Target: STAS/SEC14 domain-containing protein from Sphingobium.

Target sequence: MAKFKVTYDAMNKLLELKLEGYWSMDDFRDYEAEMTAKHVQIIKQTRYYRVLSDARDFAVQSKEVGQAFESLFDPRRGEDFGRFAILVSSALNAIQAKHVSPHANVAVFTNEKEARTWLLEKGSLPG

Starting nanobody sequence: DVQLVESGGGLVQPGGSLRLSCAASESIFRSFPIAWYRQGPGEQRELVAVIFPNGITDYADSVKGRFTISRDNAKNMVYLLMSNLRPEDTAVYYCNRSFYSPWGQGTQVTVSS

Structure prediction before any mutation:
Amino acid sequence: MAKFKVTYDAMNKLLELKLEGYWSMDDFRDYEAEMTAKHVQIIKQTRYYRVLSDARDFAVQSKEVGQAFESLFDPRRGEDFGRFAILVSSALNAIQAKHVSPHANVAVFTNEKEARTWLLEKGSLPG
Amino acid sequence: DVQLVESGGGLVQPGGSLRLSCAASESIFRSFPIAWYRQGPGEQRELVAVIFPNGITDYADSVKGRFTISRDNAKNMVYLLMSNLRPEDTAVYYCNRSFYSPWGQGTQVTVSS
């Protein structure tokens, strides 16, 4: 899959996403369907899980796709996630990623090791 | 900006049936997965059923065989047909663009004799 890849590590309850390139709205809709399918399967086994979203090769998106990403996050749902790390290549991309949620359980990184350390800290999943 | 509005809740006897409706304000909702969730007294919200744009469905184990999710694209409606209802199905039911989007007001289902 050229636009995104989704892999779930059940041992660590970690959903790993790789997002690449410049998306059409069709690409976004495929992503939303795949993410929803993974979410539904994961929550049959656990209440909370961690997410690593590797967006280092993700282009600056059109206004339409950017707004679609923003519509996927509800500030009230921050408590429904374990930790959610967004890995980006630059400070400009970090600003764009911050539009998705201000919750303390969502964080943006430029260093993959730091992101993984934060995601896997003891006690990082809600009770 | 899509709003989803739940309706069809009510009081029903054990063993009874009820159909919930999820109305979308815009026709674009057929491009998204739509899910039903429920929250019982003192409980966390849980997934009940999901329907995908391609028509594939999935269900929580607790409701398999009793509940059916369906979609009418012409009416921009998603339905949850609940059969053989039990007291433990008592909850506020919410429809949502699966996993995402703000919660609506919900619709109360009470299963009691």
């Amino acid at each position: 899959m050229a636009k995104f890849k989704v892999t779930y590590d059940a041992m660590n309850k970690l959903l790993e996403l790789k997002l690449e390139g410049y998306w059409s709205m069709d690409d976004f809709r495929d992503y939303e369907a795949e993410m929803t399918a993974k979410h539904v399967q994961i929550i049959k086994q656990t209440r909370y899980y961690r997410v690593l979203s590797d967006a280092r090769d993700f282009a600056v998106q059109s206004k339409e796709v950017g707004q679609a990403f923003e519509s996927l996050f509800d500030p009230r749902r921050g408590e429904d996630f374990g930790r959610f790390a967004i890995l980006v290549s630059s400070a400009l991309n970090a600003i764009q990623a911050k539009h998705v949620s201000p919750h303390a359980n969502v964080a943006v990184f430029t260093n993959e090791k730091e992101a993984r350390t934060w995601l896997l800290e003891k006690g990082s999943l809600p009770g | 900006d899509v709003q989803l509005v739940e309706s069809g809740g009510g009081l029903v006897q054990p063993g009874g049936s009820l159909r919930l409706s999820c109305a979308a304000s815009e026709s674009i909702f057929r491009s998204f997965p739509i899910a039903w969730y429920r929250q019982g007294p003192g409980e966390q919200r849980e997934l009940v059923a999901v329907i995908f744009p391609n028509g594939i469905t999935d269900y929580a184990d607790s409701v398999k065989g009793r509940f059916t999710i369906s979609r009418d694209n012409a009416k921009n409606m998603v339905y949850l047909l609940m059969s053989n209802l039990r007291p433990e199905d008592t909850a506020v039911y919410y429809c949502n663009r699966s996993f995402y989007s703000p919660w609506g007001q919900g619709t109360q289902v009470t299963v009691s004799s």

The structures and the binding changes described here were all computed from modelled complexes; nothing was measured. Numbering runs sequentially along each chain.

### Mutant 1: positions 33 and 100

Two mutations were made to the starting design, the first baseline: P to I at position 33 in CDR1 and Y to R at position 100 in CDR3. P33 had packed against E32 and T36 on a target helix. Y100 had lain on L72, a target loop residue, with its backbone hydrogen-bonded to R77.

With both mutations introduced, the predicted verdict for binding was a severe impairment, and the baseline stayed as it was. The model could not place the mutant reliably, so there are no new contacts to read. Arginine gave up the tyrosine ring's packing surface, which may have hurt, but the pair does not show which mutation mattered.

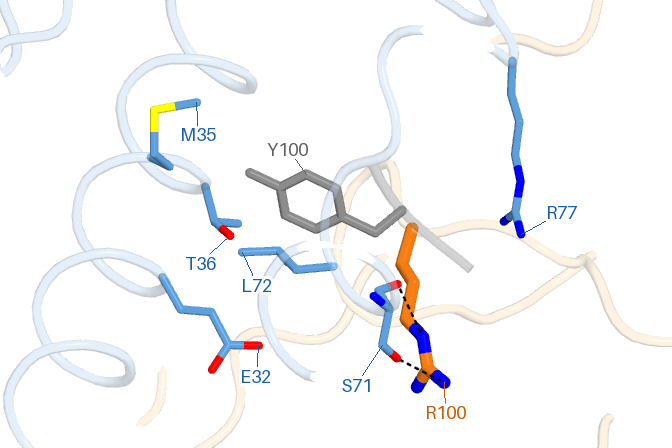
Close-up of Y to R at position 100, with the old side chain in gray, the new one in orange and target residues E32, M35, T36, S71, L72 and R77 in blue. In every panel, a dashed line is a polar contact in that particular model; the text goes by what most predictions agree on, which may be fewer bonds.

### Mutant 2: positions 59 and 98

This mutant carried Y to Q at position 59 in CDR2 and S to P at position 98 in CDR3. Y59 had only grazed the target's K44, while S98 had packed on T36.

The binder bearing both mutations was predicted to engage the target far more tightly than the baseline did, and it became the new baseline. Q59 still only grazed K44, and P98 still sat on T36. Nearby, F99 gained packing on M35 and S101 on R77, while L47 lost I43. Proline's rigidity may have helped hold the CDR3 loop in a favorable shape, though the two mutations were not separated.

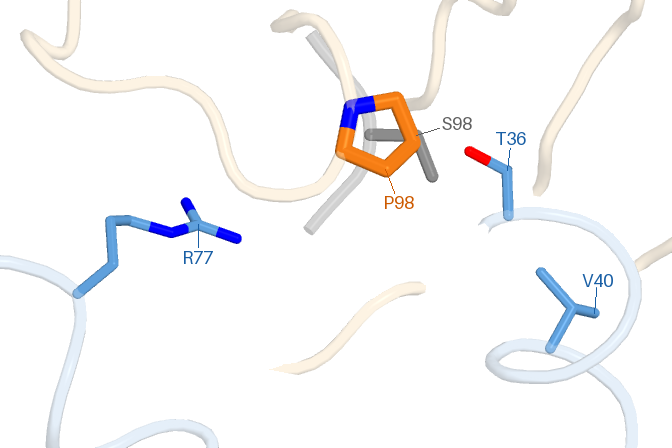
Close-up of S to P at position 98, with target residues T36, V40 and R77.

### Mutant 3: positions 59, 98, 99 and 100

Four mutations went in together: Q to Y at position 59, P to I at 98, F to Y at 99 and Y to D at 100. In the baseline, Q59 brushed K44, P98 packed on T36, and Y100 now rested on S71. F99 was the busiest, packing among M35, T36, H39, L72 and F81.

The predicted outcome for engagement of the target was a heavy loss, so the baseline was kept. No dependable placement came out, and hence no new contacts. One possible contributor is the hydroxyl that tyrosine brought to the largely hydrophobic surroundings of F99, but four simultaneous changes leave the cause open.

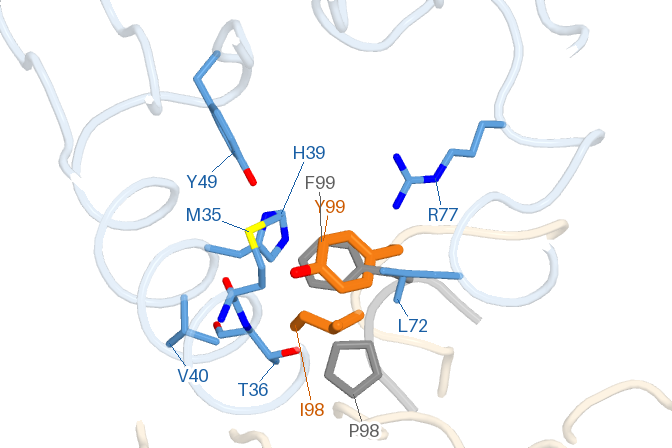
Close-up of F to Y at position 99 and P to I at position 98, with target residues M35, T36, H39, V40, Y49, L72 and R77.

### Mutant 4: position 100

Y to R at position 100 was now tried alone on the baseline carrying Q59 and P98. The tyrosine it replaced had been packing on the target's S71.

Predicted affinity flag for this mutant: up, by a plain margin. R100 was carried forward into the baseline. Its modelled contacts were light, grazing S71, L72 and R77, while F99 picked up packing on D80. Those contacts do not fully explain the gain. Arginine's long, charged side chain may suit this mostly polar edge better than a tyrosine ring. The result also shows that R100 was not harmful in itself, whatever happened in the first mutant.

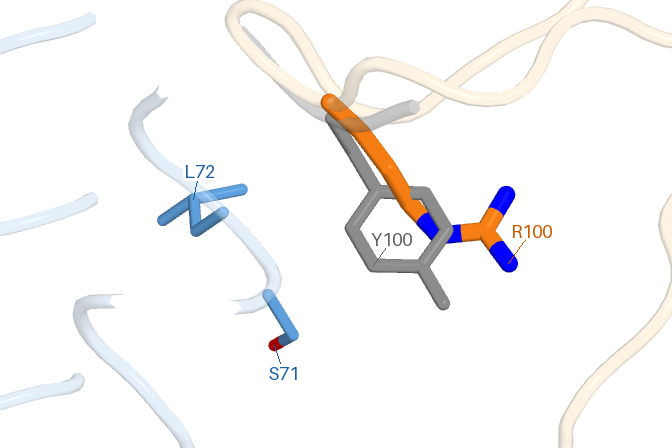
Close-up of Y to R at position 100, with target residues S71 and L72.

### Mutant 5: positions 52, 98, 99 and 101

The mutations were F to T at position 52 in CDR2, with P to E at 98, F to L at 99 and S to Y at 101 in CDR3. F52 had packed on T36 and A37, and P98 on T36. F99 had touched M35, T36, H39, L72, F73, D80 and F81, with its backbone hydrogen-bonded to R77. S101 had only brushed R77.

With these four introduced, the predicted verdict for binding was a severe impairment, and the baseline stood. The binder's placement became unreliable. Two aromatic side chains had been replaced by smaller ones, which probably cost packing surface, but no single mutation can be blamed.

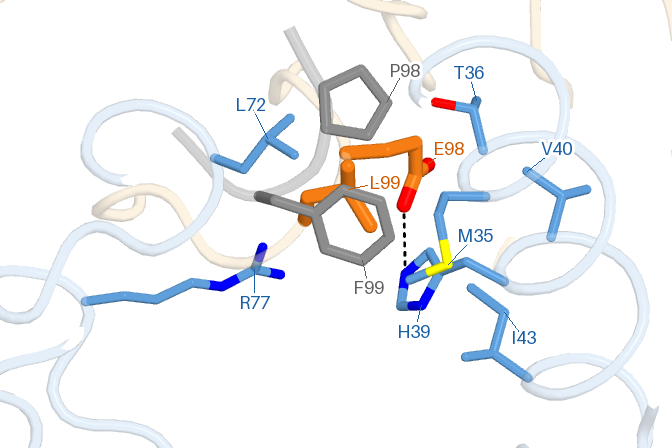
Close-up of F to L at position 99 and P to E at position 98, with target residues M35, T36, H39, V40, I43, L72 and R77.

### Mutant 6: position 31

This was a single mutation, S to T at position 31 in CDR1. The serine had lightly touched R29 on a target helix.

The binder bearing threonine was predicted to engage the target far less tightly than the baseline did, so S31 was retained. T31 packed more fully on R29, yet P33 lost its packing on E32 and F99 lost D80. The added methyl group may have crowded CDR1 and disturbed its neighbor, but these modest shifts do not really account for so large a drop.

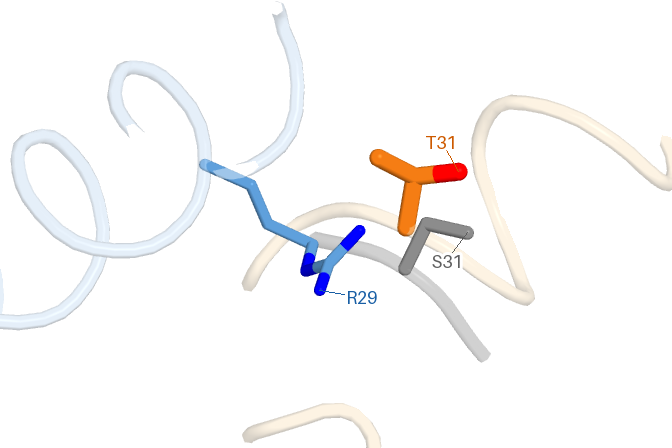
Close-up of S to T at position 31, with target residue R29.

### Mutant 7: positions 32, 33, 97 and 101

Here F became L at position 32 and P became T at 33, both in CDR1, while R became G at 97 and S became N at 101 in CDR3. F32 had packed on E32, and P33 on E32 and T36. R97 had formed a salt bridge with E32 and packed on L72. S101 had barely reached R77.

The predicted outcome for engagement was a heavy loss, and the baseline was unchanged. This mutant did have a readable interface. L32 moved onto L72, T33 hydrogen-bonded to E32, G97 made a backbone hydrogen bond to R77, and N101 packed on D74 and R77. The salt bridge from position 97 was gone. New polar contacts evidently did not guarantee a better prediction, and the contacts do not identify the costly mutation.

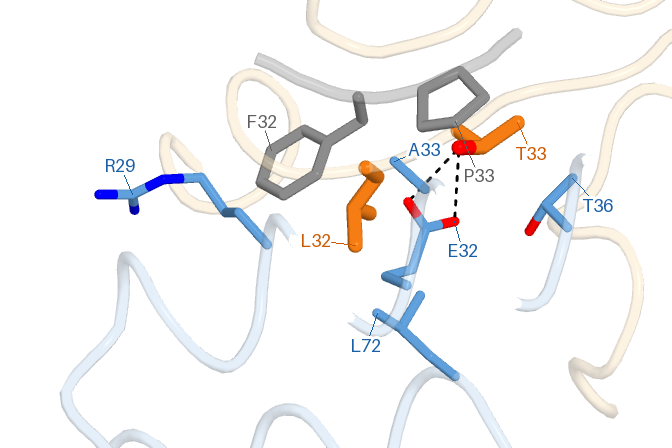
Close-up of P to T at position 33 and F to L at position 32, with target residues R29, E32, A33, T36 and L72.

### Mutant 8: position 56

I to S at position 56 was tested alone. This CDR2 isoleucine had no steady contact with the target.

Predicted affinity flag for the mutant: flat. The baseline kept I56. Serine made no steady contact either, so the likely reason is simply that this side chain lies outside the working interface.

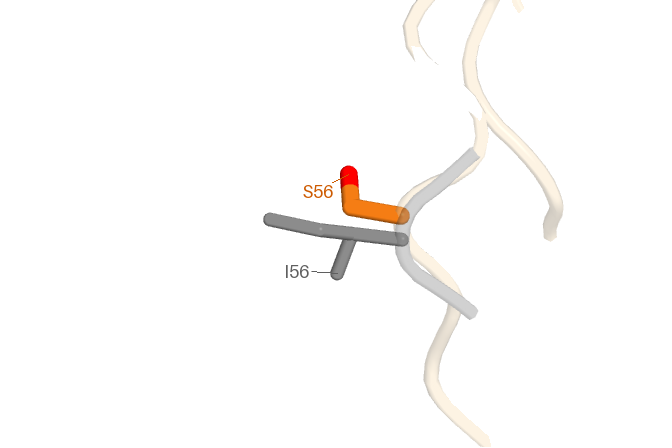
Close-up of I to S at position 56, where no target residue is close enough to be drawn.

### Mutant 9: positions 52, 58, 97 and 98

The mutations were F to Y at position 52 and D to N at 58 in CDR2, plus R to Y at 97 and P to L at 98 in CDR3. F52 had packed on T36 and A37. D58 had packed on V40, hydrogen-bonded to Q41 and paired its charge with K44. R97 had bridged to E32 and packed on L72, and P98 had sat on T36.

With all four introduced, the predicted verdict for binding was a severe impairment; nothing was carried forward. No trustworthy arrangement emerged. D58N and R97Y each removed a charge that had faced an opposite charge on the target, a plausible cost, though the individual effects remain unknown.

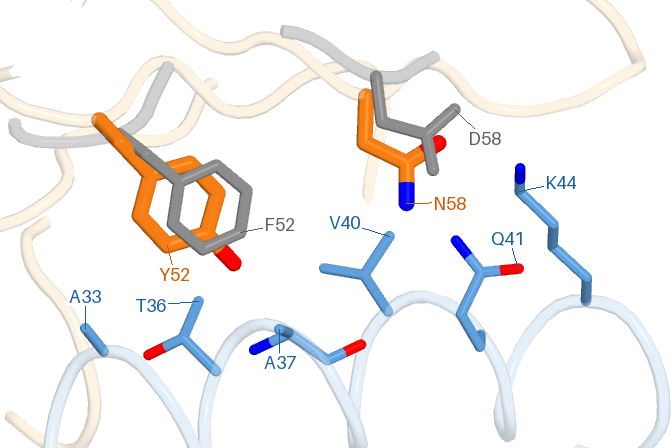
Close-up of F to Y at position 52 and D to N at position 58, laid onto the earlier design's pose, with target residues A33, T36, A37, V40, Q41 and K44.

### Mutant 10: position 52

F to I at position 52 was made alone. The phenylalanine had packed on T36 and A37 along the target helix.

The binder bearing isoleucine was predicted to engage the target far less tightly than the baseline did, and F52 stayed. I52 packed on A33 and T36 but no longer on A37. R100 and W103 each gained a contact with R77, which did not rescue the prediction. Isoleucine is hydrophobic too, so the likely shortfall is the flat, broad surface of the aromatic ring.

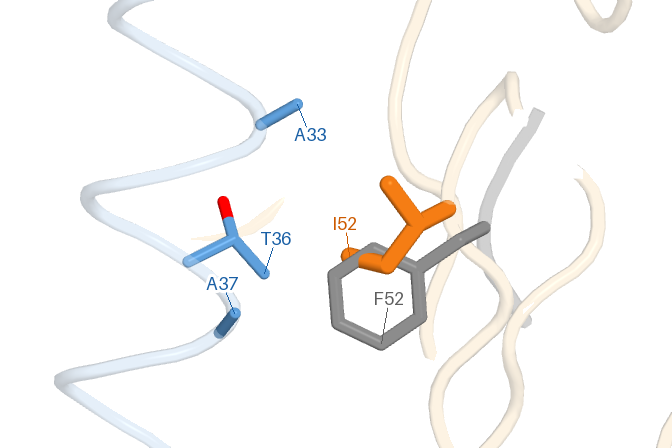
Close-up of F to I at position 52, with target residues A33, T36 and A37.

### Mutant 11: position 33

P to I at position 33, part of the first mutant, was now tried by itself. P33 had packed on E32 and T36.

The predicted outcome for engagement of the target was no real change, so the baseline kept P33. I33 held both contacts and added A33, and W103 gained packing on R77, while R97 lost its salt bridge with E32. Extra hydrophobic contact may have offset the lost charge pairing.

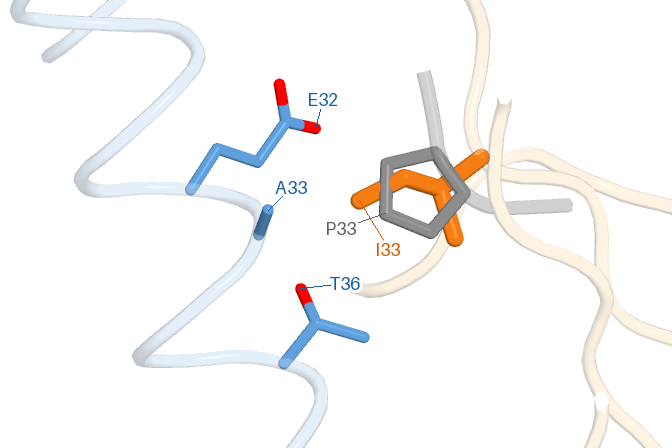
Close-up of P to I at position 33, with target residues E32, A33 and T36.

### Mutant 12: position 99

F to N at position 99 was tested alone. The phenylalanine had packed among M35, T36, H39, L72, F73, D80 and F81, with a backbone hydrogen bond to R77.

Predicted affinity flag for this mutant: down, and sharply. The baseline was kept, and the model lost any clear placement. A small polar amide was probably a poor replacement for an aromatic ring in such hydrophobic company.

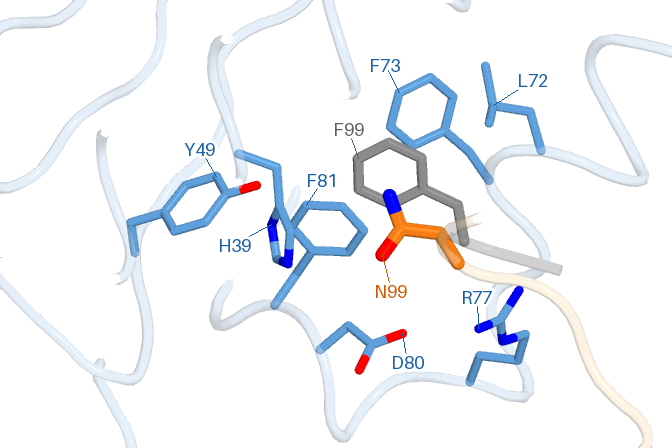
Close-up of F to N at position 99, with target residues H39, Y49, L72, F73, R77, D80 and F81.

### Mutant 13: position 99

The same phenylalanine, with the same contacts, was next changed from F to V, again as a single mutation.

With valine introduced, the predicted verdict for binding was a severe impairment, and F99 remained in the baseline. Once more, the binder could not be placed with confidence. Valine is hydrophobic but much smaller than phenylalanine, so hydrophobicity without size and an aromatic ring was probably not enough.

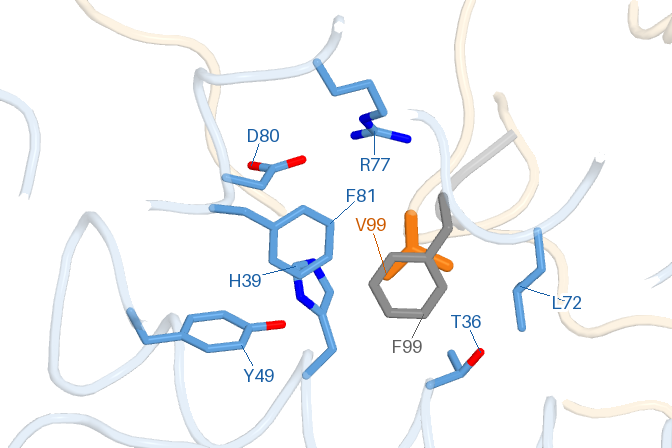
Close-up of F to V at position 99, with target residues T36, H39, Y49, L72, R77, D80 and F81.

### Mutant 14: positions 33 and 101

P to I at position 33 was combined with S to G at position 101 in CDR3. P33 had packed on E32 and T36; S101 had barely touched R77.

The binder bearing both mutations was predicted to engage the target about as tightly as the baseline did, so neither was carried forward. I33 again packed on E32, A33 and T36, and G101 grazed D74, R76 and R77. R100 and W103 gained contacts with R77, while the R97 salt bridge and F99's contact with D80 disappeared. These gains and losses may have roughly balanced.

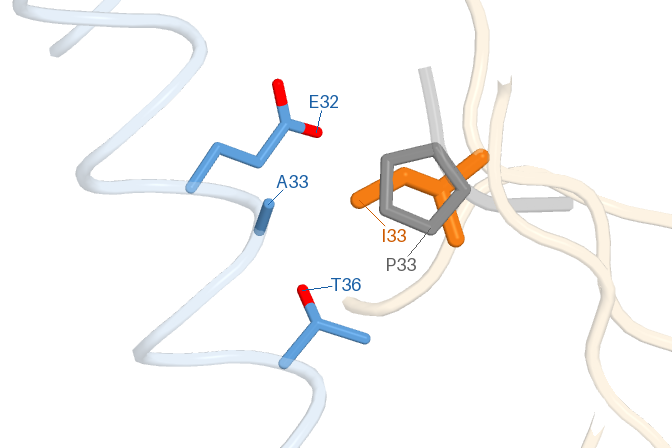
Close-up of P to I at position 33, with target residues E32, A33 and T36.

### Mutant 15: position 33

P to N at position 33 was a single mutation, again replacing the proline that packed on E32 and T36.

The predicted outcome for engagement was a heavy loss, and the baseline held. N33 hydrogen-bonded to T36 but lost the packing. Y37, Q44 and R100 all gained contacts elsewhere, without compensating in the prediction. A polar amide probably suits this packed spot less well than a hydrophobic side chain.

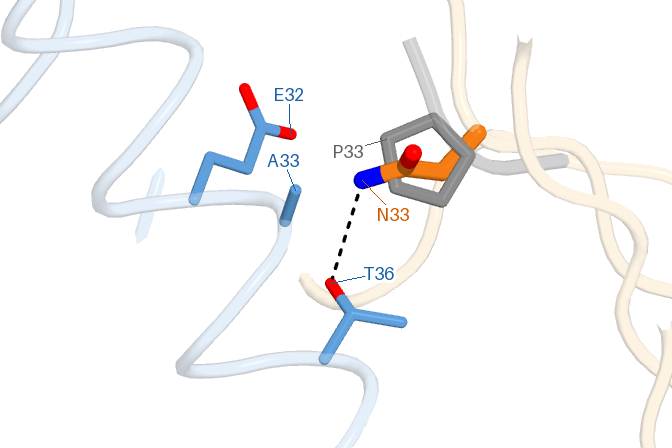
Close-up of P to N at position 33, with target residues E32, A33 and T36.

### Mutant 16: position 100

R to F at position 100 was made alone. The arginine had lightly touched S71, L72 and R77.

Predicted affinity flag for the mutant: down, by a plain margin. R100 was retained. F100 packed on S71 and made a backbone hydrogen bond to R77, and several neighbors gained contacts. More visible packing therefore did not bring a better prediction; the loss of arginine's charge and polar reach is a plausible reason.

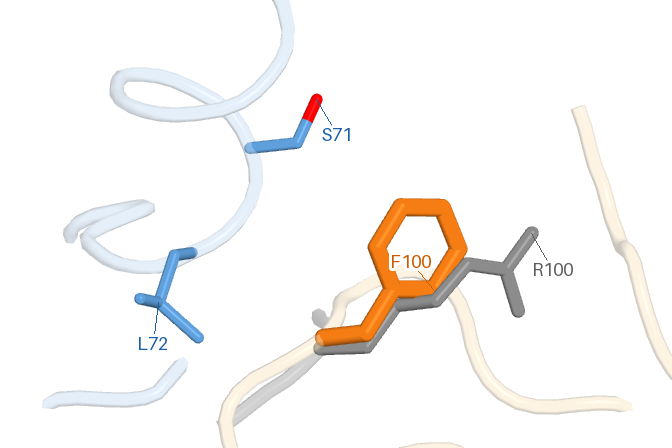
Close-up of R to F at position 100, with target residues S71 and L72.

### Mutant 17: positions 28, 33, 59 and 101

This mutant combined I to D at position 28 and P to I at 33 in CDR1 with Q to Y at 59 in CDR2 and S to G at 101 in CDR3. I28 had no steady contact, P33 packed on E32 and T36, and Q59 and S101 only grazed K44 and R77.

With all four introduced, the predicted verdict for binding was a plain improvement, and they became part of the baseline. I33 added A33 to its packing, and Y37 both packed on and hydrogen-bonded to R77. R97 exchanged its salt bridge with E32 for a backbone hydrogen bond to R77. I33 and G101 together had changed nothing before, so the gain seems to depend on D28, Y59 or both. Neither made a new steady contact, so its origin is unexplained.

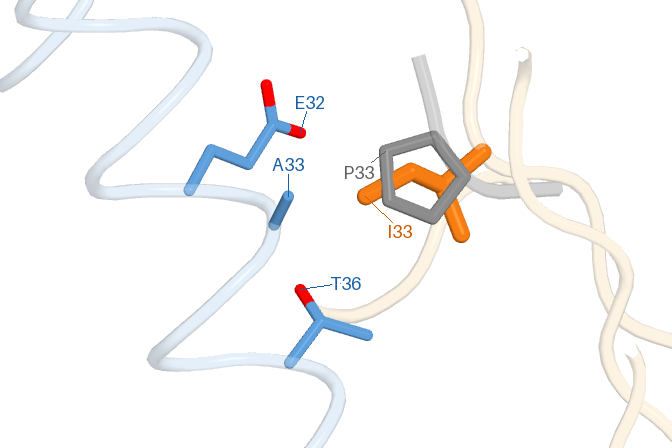
Close-up of P to I at position 33, with target residues E32, A33 and T36.

### Mutant 18: positions 31, 50, 96 and 100

The mutations were S to L at position 31, V to Y at 50, N to Y at 96 and R to V at 100. S31 and N96 had lightly touched R29 and R77, and V50 had packed on V40. In this baseline R100 formed a salt bridge with E32, hydrogen-bonded to S71 and made a backbone hydrogen bond to R77.

The binder bearing these four was predicted to engage the target far less tightly than the baseline did, which stayed in place. No settled pose was found. Valine cannot form R100's salt bridge, a likely cost, but the other three mutations may have contributed.

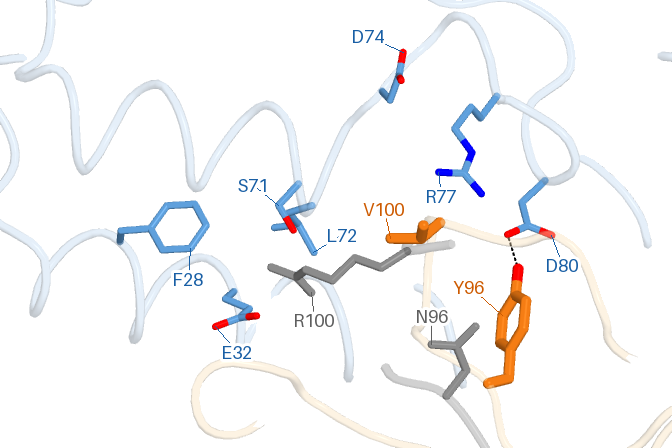
Close-up of R to V at position 100 and N to Y at position 96, with target residues F28, E32, S71, L72, D74, R77 and D80.

### Mutant 19: positions 59 and 102

Y to D at position 59 in CDR2 was paired with P to W at position 102 in CDR3. Y59 had barely touched K44, and P102 had packed on R76.

The predicted outcome for engagement was a plain loss, and the baseline was kept. D59 made a backbone hydrogen bond to K44, but W102 found no steady contact. R97 regained its salt bridge with E32 while R100 lost its own, and Y37 no longer packed on R77. The larger tryptophan may have fitted poorly where proline had packed, though the pair was not separated.

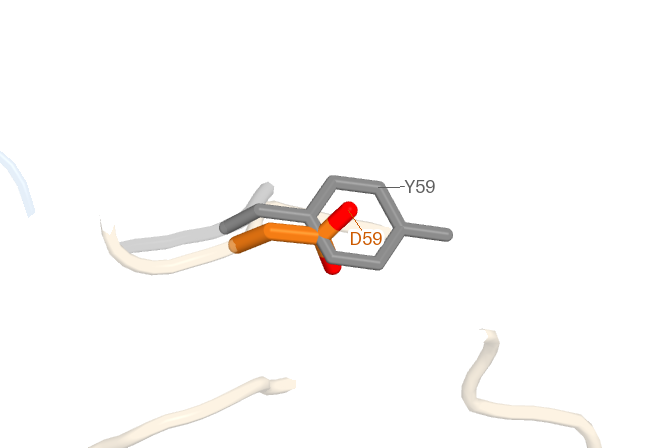
Close-up of Y to D at position 59, where no target residue is close enough to be drawn.

### The overall best

The best design was mutant 17, predicted to bind far better than the starting nanobody. It differs from the start by D28, I33, P98, R100 and G101; position 59 returned to its original tyrosine.

Final nanobody sequence: DVQLVESGGGLVQPGGSLRLSCAASESDFRSFIIAWYRQGPGEQRELVAVIFPNGITDYADSVKGRFTISRDNAKNMVYLLMSNLRPEDTAVYYCNRPFRGPWGQGTQVTVSS

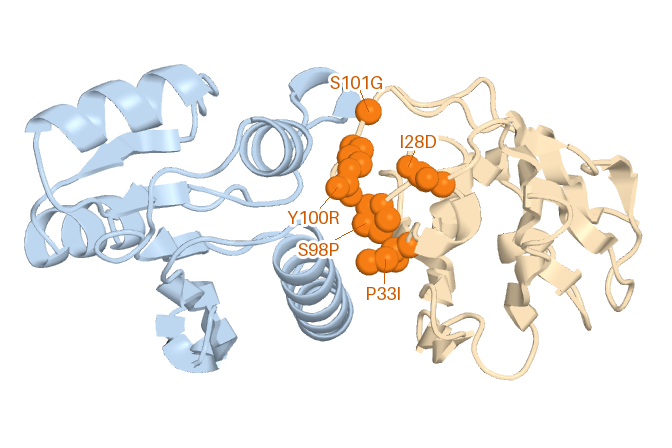
The whole final complex, with the target in pale blue, the binder in pale orange and the side chains that differ from the start as orange spheres.

### What this target wants from a binder

The predictions favor a large aromatic side chain at position 99, set among M35, T36, H39, L72 and F73. Asparagine and valine each failed there alone; tyrosine and leucine appeared only in losing combinations. Position 52 likewise favors phenylalanine against A33, T36 and A37. Isoleucine alone was far worse, and threonine and tyrosine were never isolated.

At position 33, the predictions favor a hydrophobic side chain against E32 and T36. Proline and isoleucine were equivalent when swapped alone, asparagine was much worse, and threonine failed in company. At position 98, proline on T36 is the safest choice, although its benefit was never separated from the change at 59.

Position 100 favors arginine near E32 and S71, once the rest of the loop suits it. Tyrosine and phenylalanine were both predicted weaker in direct swaps. Keeping D58 opposite K44 is sensible, but its importance was not isolated. The salt bridge from R97 to E32 looks dispensable, since the best design lacks it.

Avoid shrinking the aromatics at 52 and 99, placing a polar amide at 33, or adding even a methyl group at 31. Position 56 appears tolerant. Finally, do not judge a mutation by its contact list alone: several mutants gained contacts and were still predicted to bind worse.